# Shaping a Minibinder Against FabZ

The target was 3-hydroxyacyl-[acyl-carrier-protein] dehydratase FabZ from Verrucomicrobiota, an enzyme of fatty acid synthesis.

Target sequence: MSQHTGLFQALSSLPHGPSFRFVDELIELIPGTSATGRWTLKGTEAFLEGHFPGQPLLPGVIMIEALAQLGGVLAQSGRGDKPMKDMRLTAVRQFKILGTIPPGETLTIQARQDAVMPGLVQISGELTTQDGTRLATGSVVLSGEE

Starting 74-residue binder: SDEAERARRVMRRMLEKLQAALKAGEDEIYLRRIVREAVEEVAEEDGDEDVNFDEYAIEADVFLRLLRALLSSQ

This is the structural model for those sequences.
Amino acid sequence: MSQHTGLFQALSSLPHGPSFRFVDELIELIPGTSATGRWTLKGTEAFLEGHFPGQPLLPGVIMIEALAQLGGVLAQSGRGDKPMKDMRLTAVRQFKILGTIPPGETLTIQARQDAVMPGLVQISGELTTQDGTRLATGSVVLSGEE
Amino acid sequence: SDEAERARRVMRRMLEKLQAALKAGEDEIYLRRIVREAVEEVAEEDGDEDVNFDEYAIEADVFLRLLRALLSSQ
């Protein structure tokens, strides 16, 4: 019943305002296990400037950040009222960029918590288009203070 | 300011290095390495012996903080 209230609070804990939030909607959250998010590329985003002139396309490094943001929400959701402090992205592992999207398209981010250690969590993920075409896959390592 | 311009050059260099590592198919990319290499290259270009690399290298998410600042300066 109150699952979505916790989701909104978790999204508000991200260390940036709306211009850096690359997850519009949290579709599903299984605390500490998996999460699914959605994001629509509008075309007005600042990171599209110069990438590429006349043909804006989503940069691969932004897809890494989107996975890291969803992964952060996922990781904290499994910690109850003892969140990891100063959580940040420290490594990228086996990340493959398989495609990209232009403005107006929506991508789905699927994240799974692979490993948890003191001060560290590995999140694996997959980013796909609305029709299921794979855009990226890989893992991110989020580190912080217990 | 001059500090802001150096920061932009470091961020661009970090972005280029991360993109290159991804294109090369590196299995594990530690962001601390990307930061260190970018800072050292910009410092060499500036002839600056006083660059505080430890400050850049200590913050594991500095790349993303700098990227956010660059992208939001519009």

The target site comprised a strand running from Arg88 to Arg93, the loop following it, a helix bearing Val61 and Glu65, and a patch around Phe20 and Phe47. All structures and effects on binding were computed, not measured. Each candidate was made from, and compared with, the best design so far, called the incumbent.

## The third helix and its neighbors

Methionine in place of the binder's Leu71 sent predicted binding down. Leucine had rested on the target's Phe20, Ala46 and Phe47 from the third helix, whereas this candidate could not be placed reliably. The more flexible methionine may have fitted that patch less well.

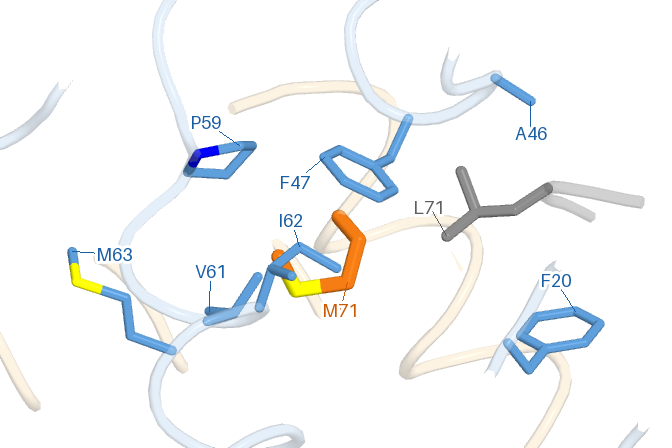
Methionine (orange) in place of Leu71 (gray), overlaid on the earlier pose near target Phe20, Ala46 and Phe47 (blue). Only one of the repeated predictions is pictured each time, with dashes for its possible hydrogen bonds; the discussion ignores those that don't recur across predictions.

Threonine in place of Glu59, in the loop before that helix, was predicted to be unfavorable. The glutamate had no steady target partner and the candidate's pose was uncertain, so contacts offered no explanation.

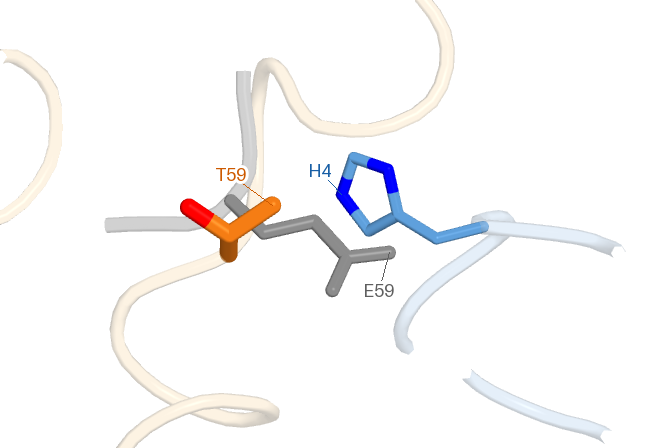
Threonine in place of Glu59, with target His4.

Phenylalanine in place of Leu31, together with glycine in place of Ala60, brought a large predicted gain of affinity. In the second helix, Phe31 kept leucine's packing on target Leu89 and Thr90 and its backbone hydrogen bond to Thr90. In the third, Gly60 gave up alanine's contacts with target Arg88 and Thr90. The binder shifted, bringing its Phe63 against target Val61 and Ile64 and taking its Leu64 off target Glu65. Neither edit could be credited alone, and both entered the incumbent.

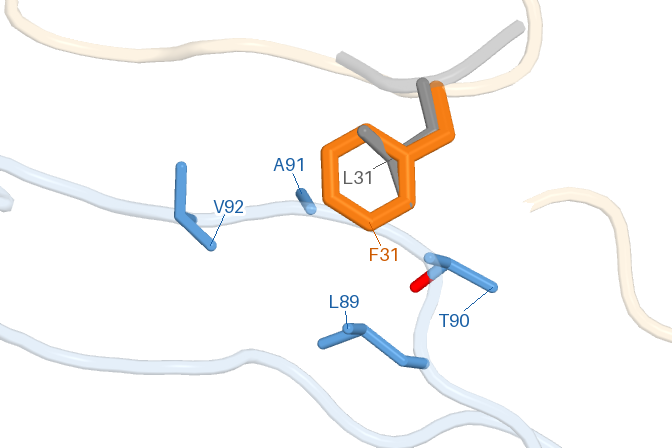
Phenylalanine in place of Leu31, beside target Leu89 to Val92.

With alanine in place of Arg68, the binder was expected to hold the target more tightly. Both third-helix side chains touched target Phe20, but the pose moved again. Binder Phe31 reached target Ala91 and Val92, and binder Glu59 met Arg88, at the cost of the Phe63 contacts and a hydrogen bond from binder Tyr30 to target Arg93. A small, uncharged side chain probably settled more easily against the aromatic patch. The edit was kept.

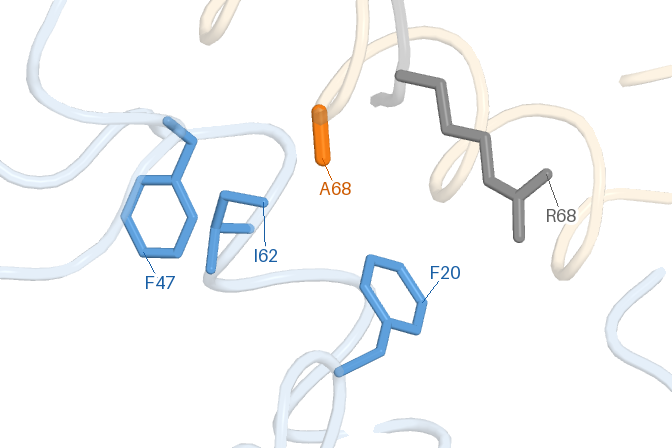
Alanine in place of Arg68, near target Phe20 and Phe47.

Histidine in place of Asp61, also in the third helix, sent predicted binding up. Aspartate had contacted target Arg88 and Leu89 but lay close to the like charge of Glu65. Histidine hydrogen-bonded to that glutamate and packed against target Ala68, Arg88 and Leu89, plausibly turning a repulsion into an attraction. Binder Tyr30 gained target Thr90, binder Ala68 gained Phe47, and binder Glu59 bonded to the Leu89 backbone. This candidate became the incumbent.

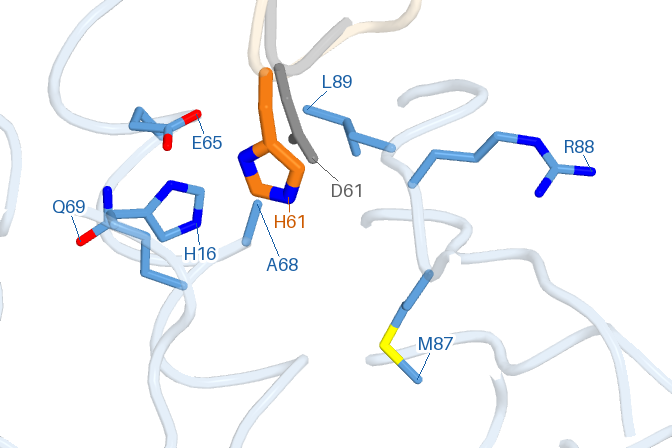
Histidine in place of Asp61, among target Glu65, Ala68, Arg88 and Leu89.

Tyrosine in place of Gly60 was computed to be strongly unfavorable and was discarded. Glycine had by then formed a backbone hydrogen bond with target Leu89. Tyrosine lost it, instead bonding to the backbone of target Val61 and packing on Ile64, Glu65 and Leu89. Binder Tyr30 and Phe31 also lost packing along the target strand, suggesting that the ring wedged apart a close approach.

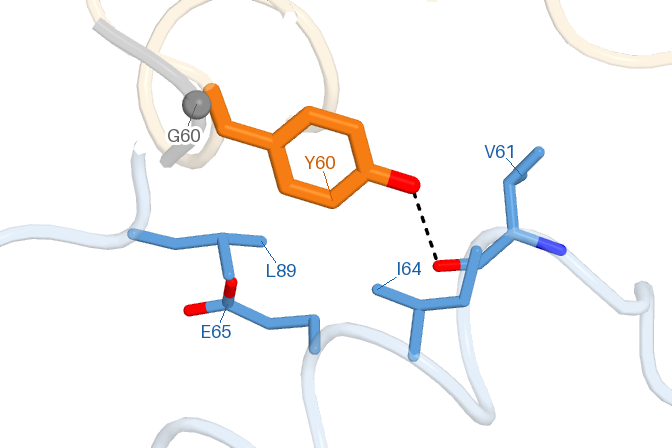
Tyrosine in place of Gly60, with target Val61, Ile64, Glu65 and Leu89.

## The first helix, the strand and the aromatic patch

Phenylalanine in place of Leu18, in the first helix, gave a predicted loss of affinity. Leucine had only grazed target Val61 and Ile64. The ring pressed on both, but binder Ala68 lost target Phe47, so extra bulk here may have disturbed the fit elsewhere.

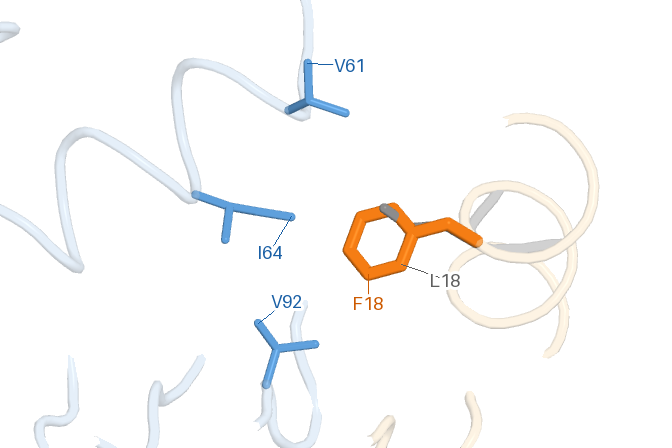
Phenylalanine in place of Leu18, facing target Val61 and Ile64.

With asparagine in place of Tyr30 and arginine in place of Ala68, the binder was expected to attach far more loosely. The strand's tyrosine had covered target Thr90 and Ala91, and the alanine had touched Phe20 and Phe47. No dependable pose remained. The result agreed with the earlier preference for alanine over arginine, although removing the tyrosine ring could also have contributed.

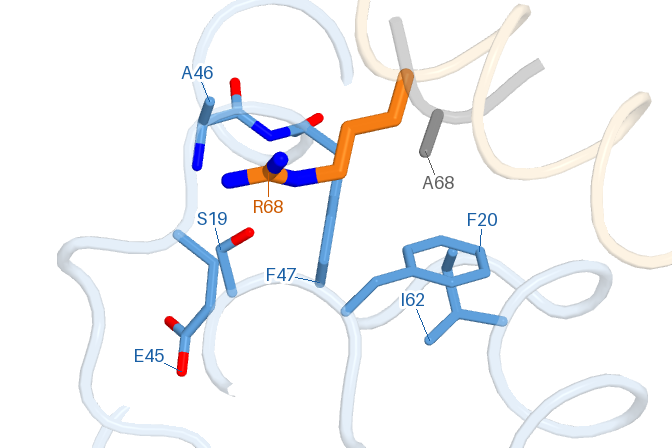
Arginine in place of Ala68, overlaid on the earlier pose near target Phe20 and Phe47.

Aspartate in place of Glu28, in the binder's strand, left predicted binding flat. Both acids packed against target Arg93 and formed a salt bridge with it, so the shorter reach apparently sufficed. The incumbent stayed.

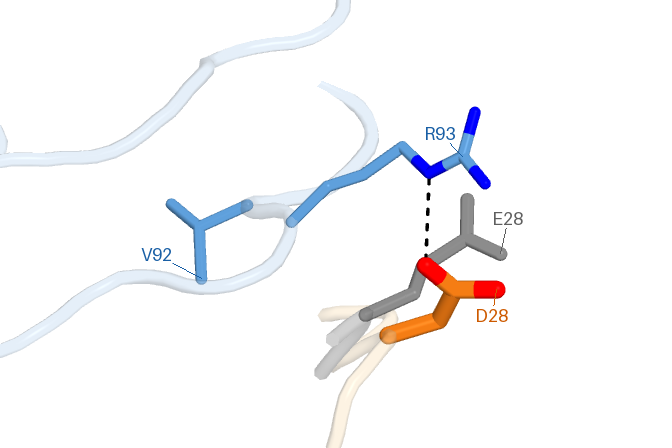
Aspartate in place of Glu28, beside target Arg93.

Valine in place of Leu22, in the first helix, was predicted to be neutral and was not adopted. Leucine had packed on target Phe95, while valine merely brushed Phe95 and Ile97. Close packing there seemed to matter little.

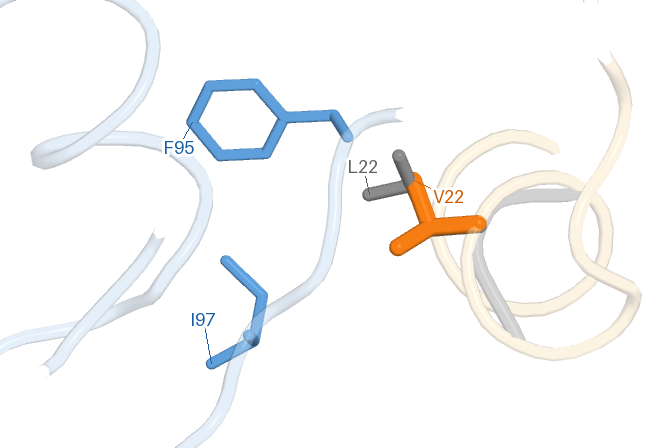
Valine in place of Leu22, near target Phe95 and Ile97.

Tyrosine in place of Leu71 produced essentially no change in computed affinity, and leucine stayed. It now lay against target Phe47 and Pro59, with a backbone hydrogen bond to Gly50. Tyrosine preserved all three contacts and added His51, suggesting room for a ring but little reward.

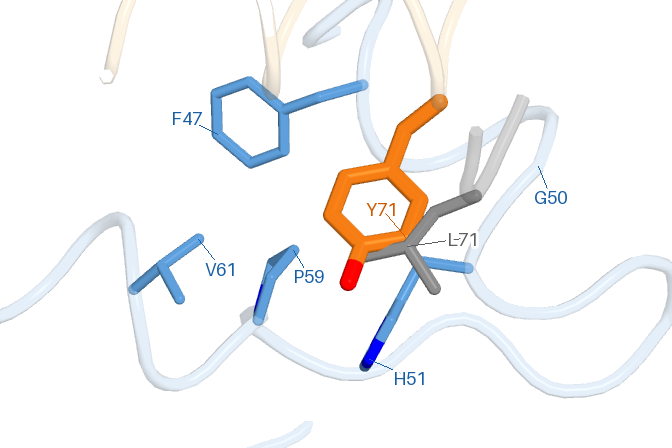
Tyrosine in place of Leu71, among target Phe47, Gly50, His51 and Pro59.

## The loop before the strand and the face of the third helix

With threonine in place of Asp27, in the loop before its strand, the binder was expected to bind about as well as the incumbent, which was retained. The backbone hydrogen bond to target Gln94 survived, while a second hydrogen bond to that residue gave way to packing. Binder Ala68 lost target Phe47 without evident cost.

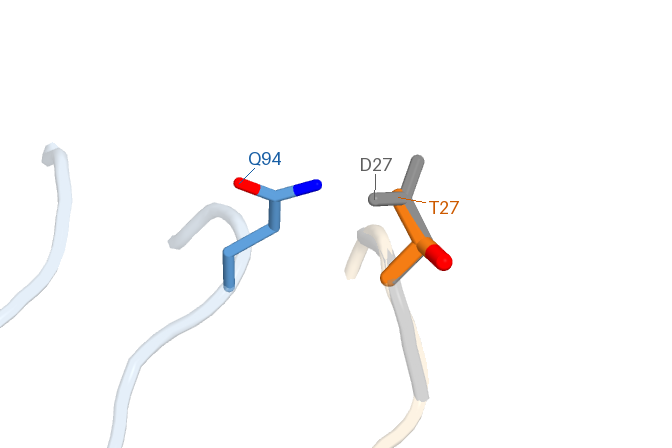
Threonine in place of Asp27, beside target Gln94.

Glycine in place of Asp27, with aspartate in place of His61, sent predicted binding sharply down. Gly27 kept only the backbone bond to target Gln94. Asp61 lost the hydrogen bond to target Glu65 and touched its surroundings only lightly, and the contacts that had arrived with histidine at binder positions 30, 59 and 68 vanished. The returning acid was the likelier cause, though glycine might also have loosened the loop.

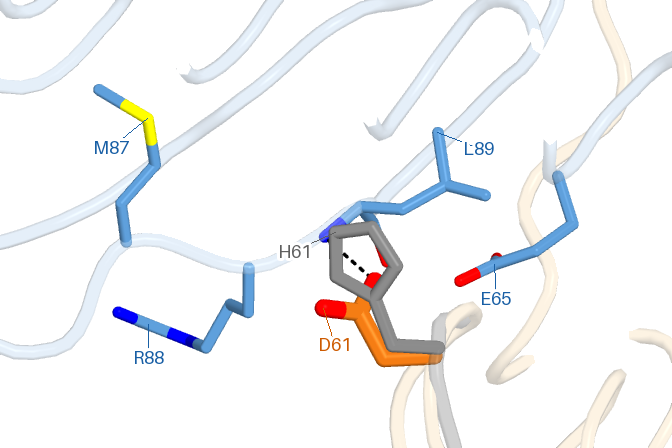
Aspartate in place of His61, near target Glu65, Arg88 and Leu89.

Aspartate in place of His61, paired with alanine in place of Leu64, was computed to be strongly unfavorable. Asp61 retained only target Arg88. Leucine, one helical turn along, had packed on target Val61, Ile64 and Glu65, whereas alanine touched just Phe20 in a shifted pose. Polar pairing and hydrophobic packing were lost together, so their shares could not be separated.

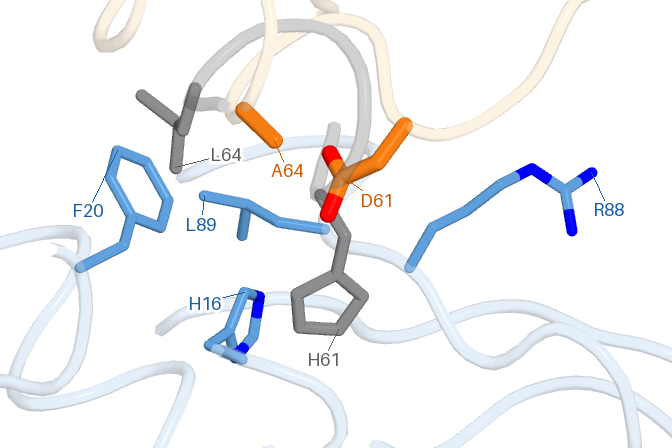
Aspartate in place of His61 and alanine in place of Leu64, with target Phe20, Arg88 and Leu89.

Tyrosine in place of Asp27 brought no appreciable change in predicted affinity and was not kept. Like threonine, it packed on target Gln94 and preserved the backbone hydrogen bond, implying that the main chain mattered more here than the side chain.

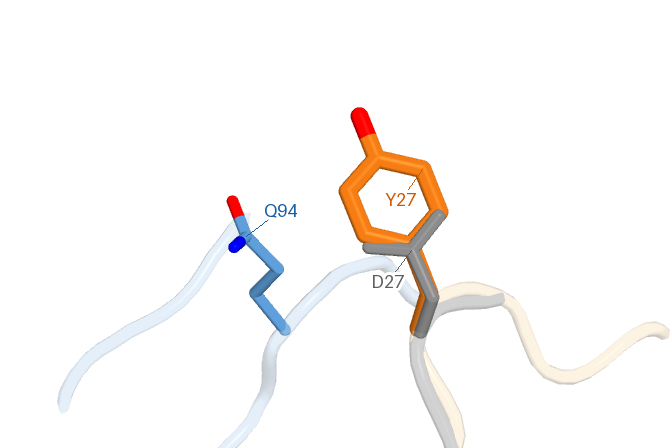
Tyrosine in place of Asp27, beside target Gln94.

With histidine in place of Ala68 and asparagine in place of Leu71, the binder was expected to hold the target much more loosely. His68 kept target Phe20 but lost Phe47, while Asn71 kept Phe47 but lost Pro59 and the backbone bond to Gly50. The pose shifted, and binder Leu64 left target Val61. Two polar side chains probably suited this hydrophobic patch poorly, but neither was tested alone.

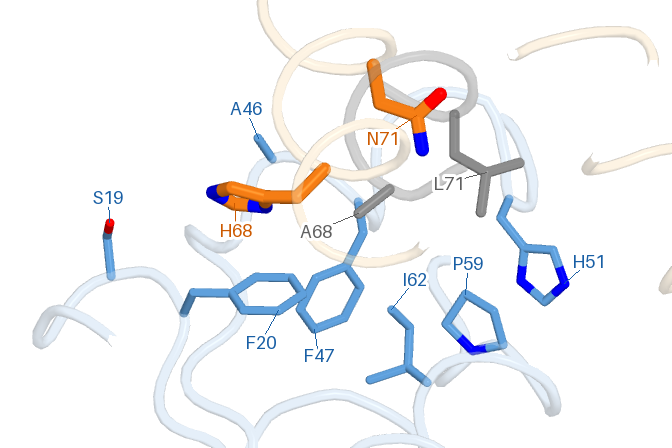
Histidine in place of Ala68 and asparagine in place of Leu71, near target Phe20, Phe47 and Pro59.

Leucine in place of Glu26, with lysine in place of Arg65, sent predicted binding far down. Loop position 26 still skimmed target Gln94, and third-helix position 65 still packed on Phe20. Binder Tyr30 lost target Thr90 and binder Ala68 lost Phe47, but these changes hardly explained so large a drop.

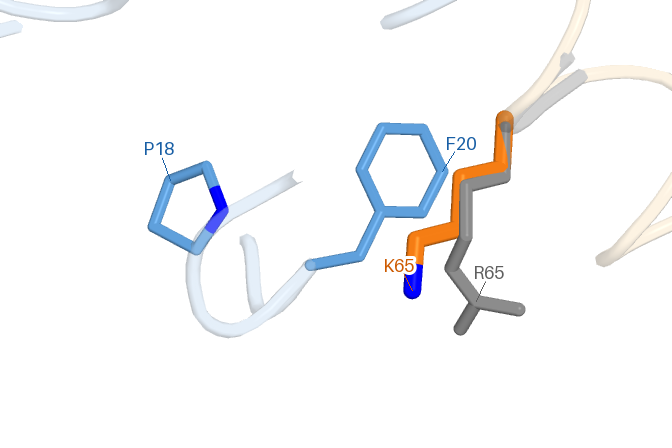
Lysine in place of Arg65, near target Pro18 and Phe20.

Tyrosine in place of Arg65 was predicted to be neutral, leaving the incumbent unchanged. It kept target Phe20 and added His16, while binder Leu71 reached target His51. A positive charge therefore seemed unnecessary at this position.

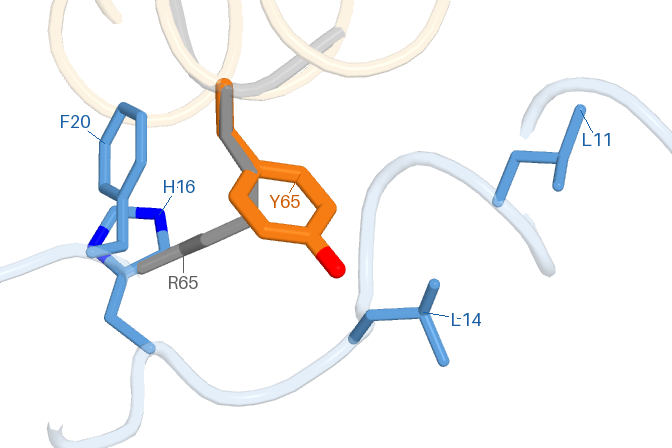
Tyrosine in place of Arg65, beside target His16 and Phe20.

## The assembled interface

The best design carried phenylalanine at 31, glycine at 60, histidine at 61 and alanine at 68. Its interface was modelled with confidence, and its predicted binding far exceeded that of the starting binder.

Its sequence was: SDEAERARRVMRRMLEKLQAALKAGEDEIYFRRIVREAVEEVAEEDGDEDVNFDEYAIEGHVFLRLLAALLSSQ

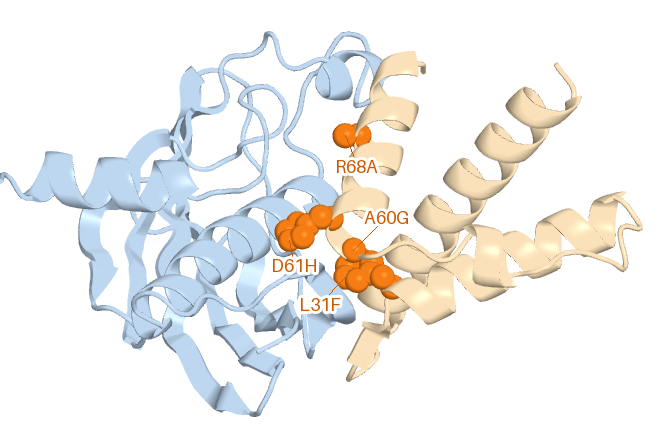
The whole complex, with the target pale blue, the binder pale orange and the side chains changed from the start as orange spheres.

The predictions favored a binder whose residues 27 to 31 ran along the target's Thr90 to Gln94, secured by backbone hydrogen bonds, with Tyr30 and Phe31 supplying packing and an acid at 28 facing Arg93. On the third helix, they favored glycine at 60 against target Leu89, histidine at 61 to pair with target Glu65, and small, nonpolar alanine at 68 against Phe20 and Phe47. Leucine at 64 covered the target helix, and leucine or tyrosine served at 71. Binder positions 22 and 27 tolerated the single edits tried. The features to avoid were a bulky ring at 18 or 60, an acid at 61, arginine at 68 and, less certainly, polar side chains at 68 and 71 together.